Side-chain requirements of a minibinder for a fish lipocalin

The target is a lipocalin/cytosolic fatty-acid binding domain-containing protein from Neopterygii.

Target sequence: MRLFEATVTVLTLMTACVHADVQPQKDFDLQRFSGKWYRVGIAYDSPAFVQYRNKIRISMGVLTPLDNGNANMSMWSQKSNGCLSDVYIYEKTAVPGLFTYFSARHNRVKDITVVETDYTEYALVLKHKKMNREFTQVALYGRSQTVKPTILEKFREFALNHGFPKESILTPQLLDCCPSGQ

Starting minibinder sequence: MDKEFLRLLKKLVKAFVKVVKAGKIDDENSKEYKEAMAVIKELYEFLKPSMSLEEAQNFVEDITDEGKKNGLTDEQILVLIKMFIKVVYNA

Every statement about binding rests on a prediction of the interface, so structures and outcomes alike are computed, not measured.

The first mutant combines E54S and E61L in binder helix 3. E54 forms salt bridges with target R39 and K127, and E61 with target R108 and K110. The mutant ranks far worse than its parent, the best design so far. It cannot be placed reliably on the target, plausibly because both basic patches lose an acidic partner, although the two effects cannot be separated.

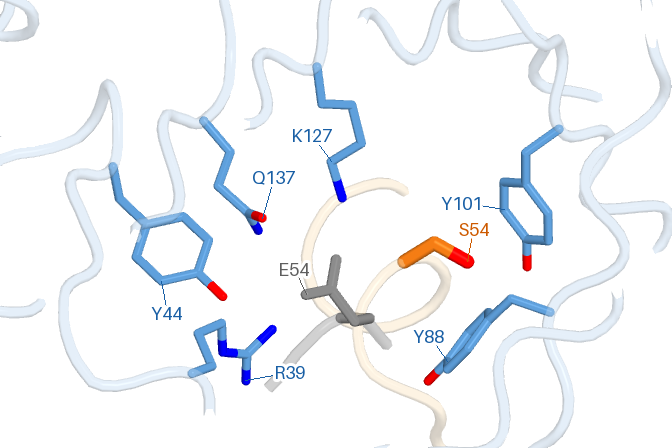
E54S laid onto the parent's pose near target R39, Y88, K127 and Q137, with the old side chain gray, the new one orange and target residues blue. Each close-up shows one of several predicted models, with close polar atoms joined by dashes; the discussion ignores those that don't recur across predictions.

D65E lengthens a helix 3 residue that pairs with target R108. Predicted affinity is essentially unchanged. Glutamate keeps the salt bridge, suggesting that either length serves here, and the parent retains D65.

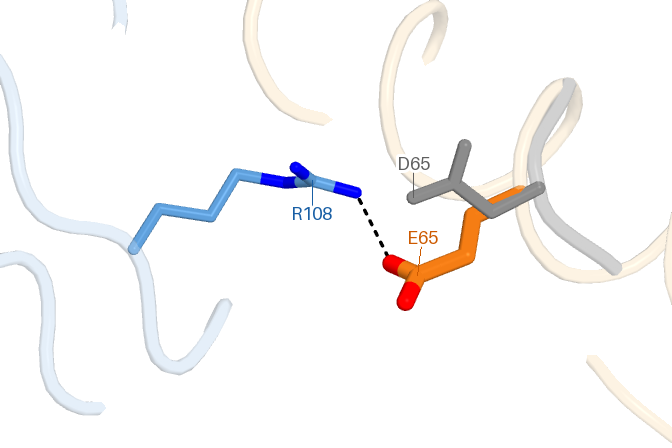
D65E beside target R108.

E54N removes the charge facing target R39 and K127, while I85L reshapes a helix 4 residue lying against target A48, F49 and Y52. Together they score below the parent. The binder shifts: N54 hydrogen-bonds to target Y88 without either salt bridge, and L85 meets target A48 and Q51. Lost charge pairing, lost aromatic contacts or both could be responsible.

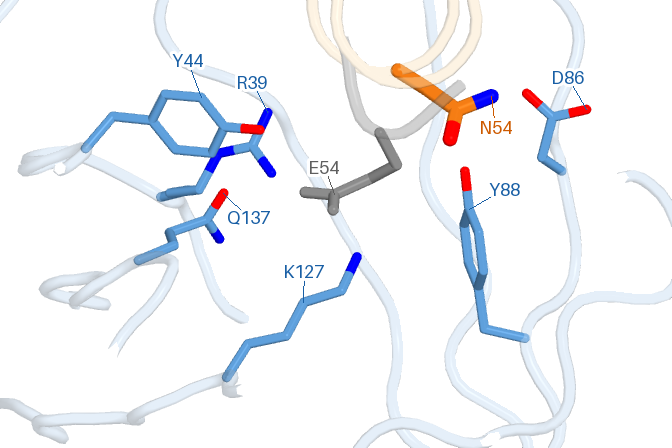
E54N among target R39, Y88, K127 and Q137.

E54D shortens the same glutamate, which also rests against target Y88 and hydrogen-bonds to Q137. Predicted affinity rises, and this mutant becomes the parent. Aspartate gives up the Y88 contact but keeps both salt bridges and the hydrogen bond, perhaps holding the necessary charge in place with less flexibility to lose.

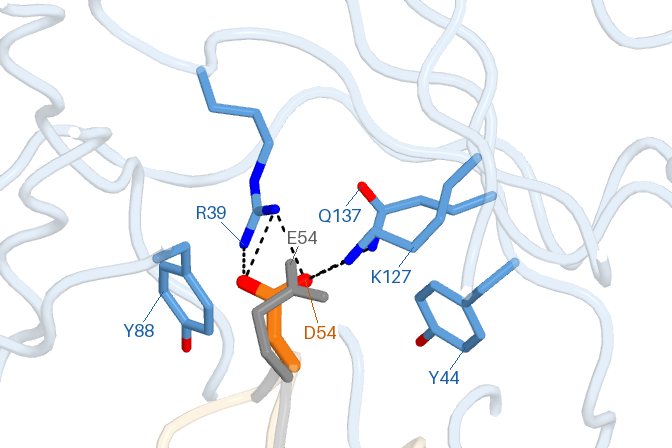
E54D with target R39, Y44, Y88, K127 and Q137.

E55T and Q57Y come together in helix 3. E55 pairs with target R105 and hydrogen-bonds to H106, while Q57 hydrogen-bonds to target Q137 and the T136 backbone. The pair scores far below the parent. T55 only grazes target D86, Y57 lies against target Y44 and F49, and binder D54 loses its links to target K127 and Q137. The aromatic packing apparently cannot replace this polar network.

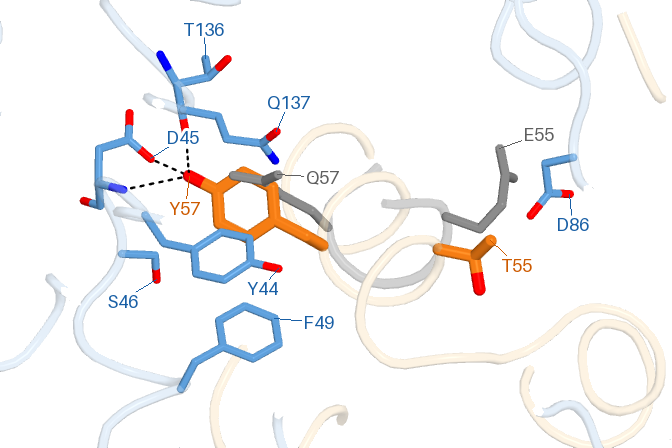
Q57Y and E55T near target Y44, F49, D86, T136 and Q137.

E55T alone replaces the carboxylate that engages target R105 and H106. Predicted affinity falls sharply, and no dependable binding mode emerges. This mutation is therefore damaging without Q57Y, probably because threonine has neither the reach nor the charge of glutamate.

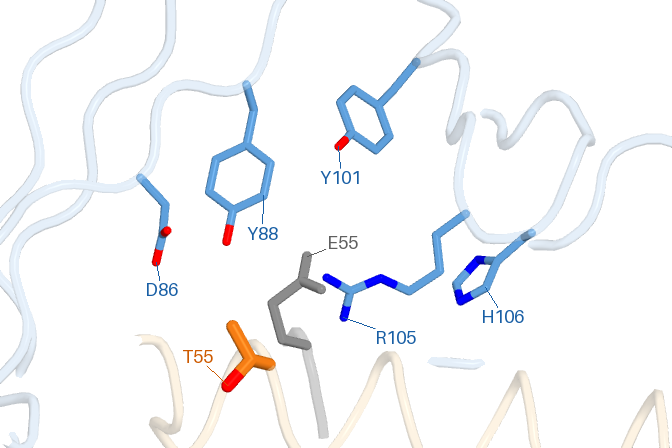
E55T with target D86, Y88, Y101, R105 and H106.

D54M puts methionine in place of the aspartate linking target R39, K127 and Q137. It ranks far worse, with no well-defined complex. A flexible but uncharged chain presumably leaves the basic pair uncompensated.

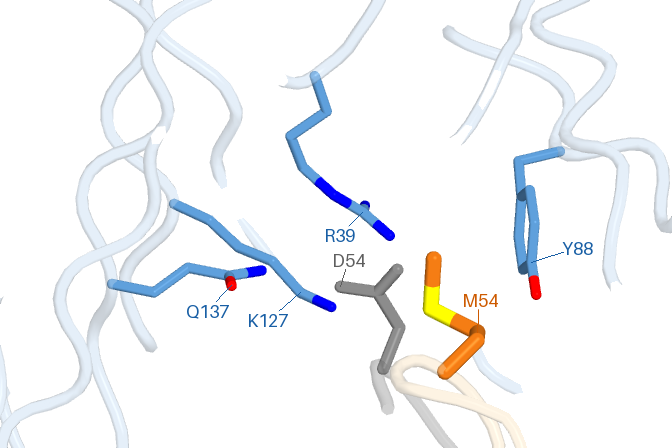
D54M near target R39, Y88, K127 and Q137.

D54Y offers those same target partners an aromatic ring and a hydroxyl. It is expected to reduce affinity greatly, and the binder's placement is again uncertain. Every mutant lacking an acid at position 54 has ranked worse, which points to a need for negative charge.

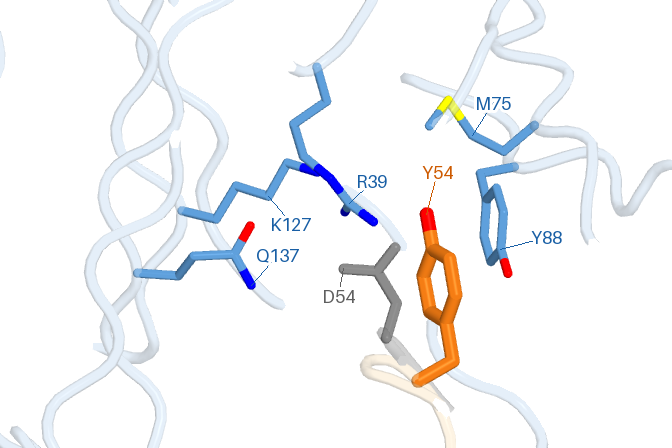
D54Y among target R39, M75, Y88, K127 and Q137.

F59V trims a helix 3 ring that rests on target R105 and H106. The mutant scores above the parent and replaces it. V59 only brushes H106, but binder D2 and F5 regain contacts with target R105 that lapsed with E54D. Removing bulk may let the binder's N-terminus settle against this target helix.

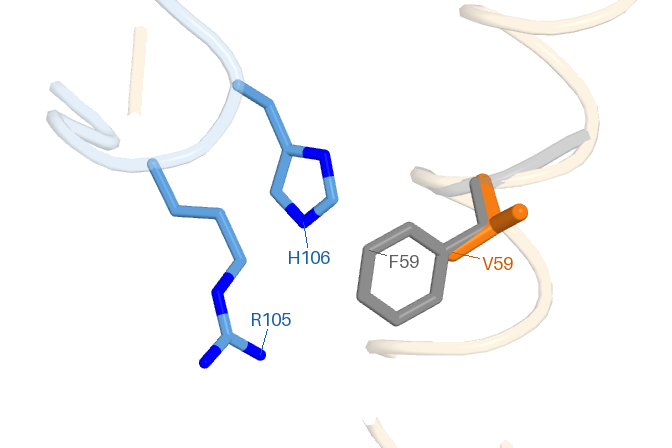
F59V beside target R105 and H106.

V59L enlarges that valine at the edge of target H106. Predicted affinity falls. Leucine touches H106 just as lightly, so the contacts offer little explanation, though valine's advantage over both larger residues suggests limited room.

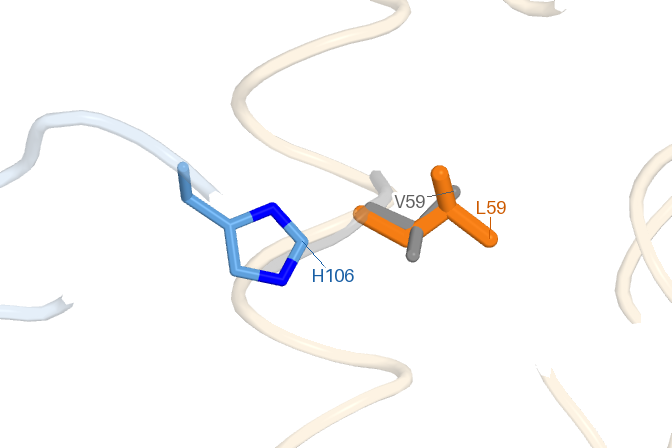
V59L next to target H106.

S50E is paired with E61W. Loop residue S50 hydrogen-bonds to target R105 and, through its backbone, K79; E61 forms salt bridges with target R108 and K110. This combination ranks worse. E50 gains a salt bridge to R105, and W61 spreads across target D45, R108, K110, K129 and T136. The broader packing may not repay the lost ion pairs, but neither mutation is tested alone.

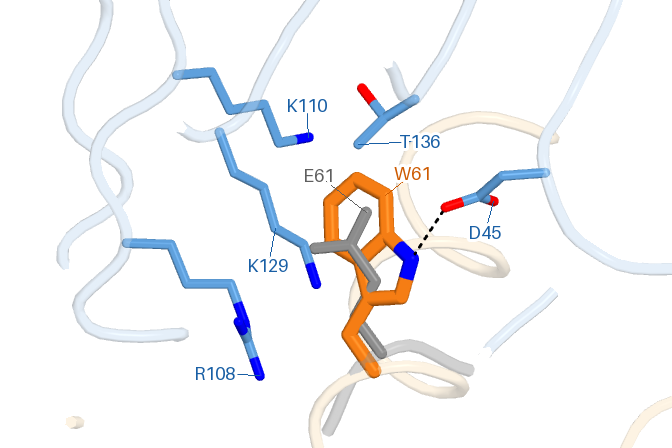
E61W with target D45, R108, K110, K129 and T136.

D74L changes a helix 4 residue with no persistent target contact. The mutation is expected to reduce affinity. Leucine also finds no lasting partner, and scattered gains and losses elsewhere leave the cause unclear.

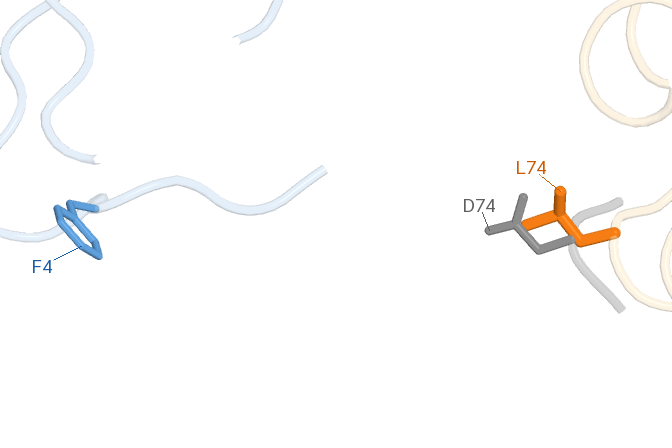
D74L shown with target F4.

K48P introduces proline into helix 2, where lysine leans on target S80. The mutant ranks level with the parent and is not kept. P48 touches target R105, while binder S50 trades its hydrogen bond to R105 for one to target D86, in a rearrangement that seems to balance out.

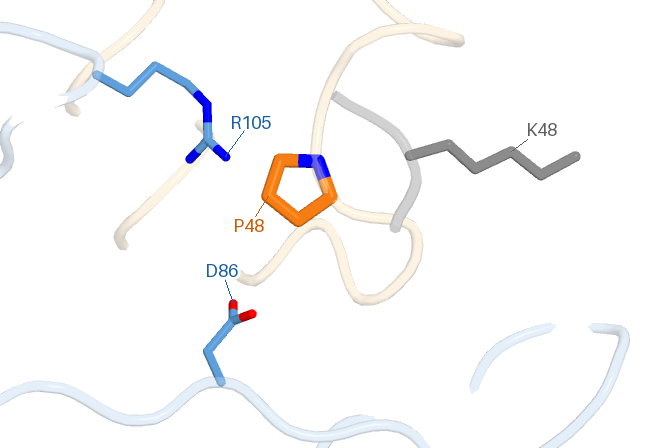
K48P near target D86 and R105, with the old binder laid onto the new pose.

F5V and M51Y alter a helix 1 ring lying on target R105 and H106 and a loop residue whose backbone hydrogen-bonds to target K79. The result scores below the parent. Y51 preserves the backbone bond, whereas V5 reaches only R105. Reduced cover of H106 might matter, but the tyrosine could also contribute.

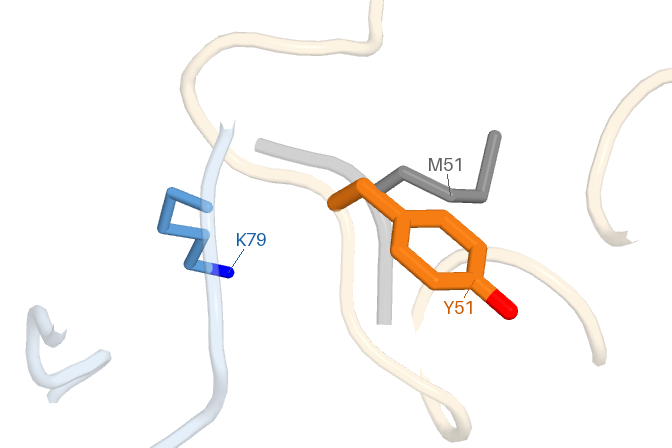
M51Y beside target K79.

Y89F removes the hydroxyl from a helix 4 ring nestled against target F49, Y52 and K55. Predicted affinity holds steady, and Y89 stays. Phenylalanine maintains these contacts and adds target I56, so the hydroxyl appears dispensable.

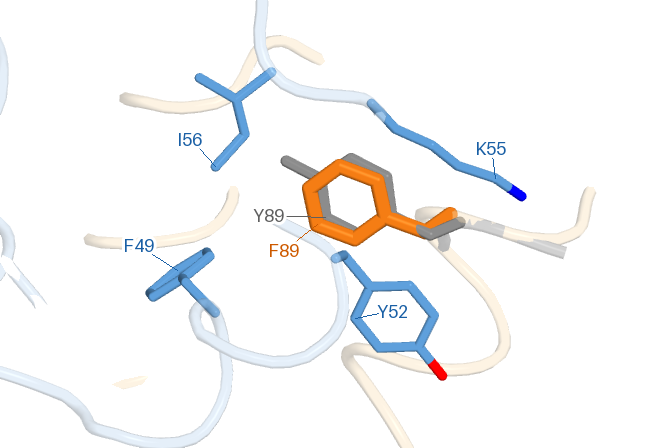
Y89F among target F49, Y52, K55 and I56.

M51Q makes a polar substitution at the loop position whose backbone binds target K79. It ranks worse than the parent. The backbone bond survives and so cannot explain the result, although binder L78 and K82 lose contact with target P47 and A48, hinting at an indirect effect on helix 4.

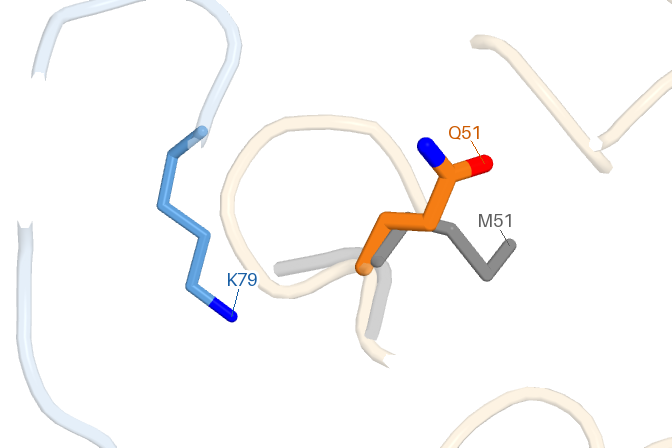
M51Q next to target K79.

K68L in helix 3 accompanies I81A in helix 4. K68 has no stable target partner, and I81 only skims target S46 and A48. Predicted affinity rises substantially, and both mutations are kept. L68 lies against target R133, A81 makes slight contact with A48, and binder Q57 and E61 gain hydrogen bonds to target Y44. New nonpolar packing and reduced bulk may together seat helix 3 more closely, though each mutation's share is unknown.

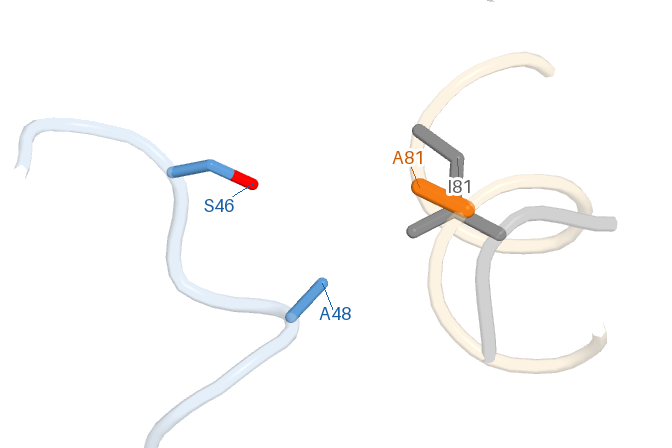
I81A beside target S46 and A48.

The best design overall carries E54D, F59V, K68L and I81A. It ranks far better than the start, and its interface is predicted with confidence.

Final sequence: MDKEFLRLLKKLVKAFVKVVKAGKIDDENSKEYKEAMAVIKELYEFLKPSMSLDEAQNVVEDITDEGLKNGLTDEQILVLAKMFIKVVYNA

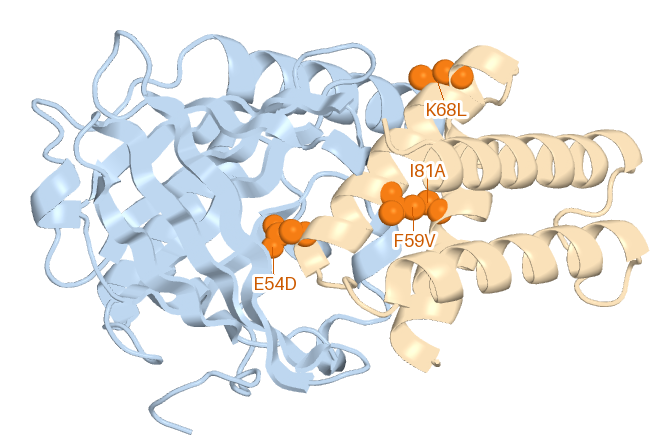
The final complex, with the target pale blue, the binder pale orange and side chains that differ from the start as orange spheres.

The predictions favor an acidic helix 3 facing the target's basic residues. Binder position 54 needs a carboxylate for target R39 and K127, preferably aspartate, and E55 serves target R105 and H106. Binder E61 pairs with target R108 and K110, although the evidence for keeping it comes only from double mutants. Position 65 accepts either acid.

Around these charges, the favored design holds binder F5 against target R105 and H106, I85 against target A48, F49 and Y52, and an aromatic ring at position 89 against target Y52 and K55. The models also prefer a compact valine at 59 and leucine at 68 together with alanine at 81, and they favor keeping M51 and D74, which pairs with target R133 in the final complex. Above all, they argue against exchanging the central acids for neutral side chains, whether small and polar or large and hydrophobic.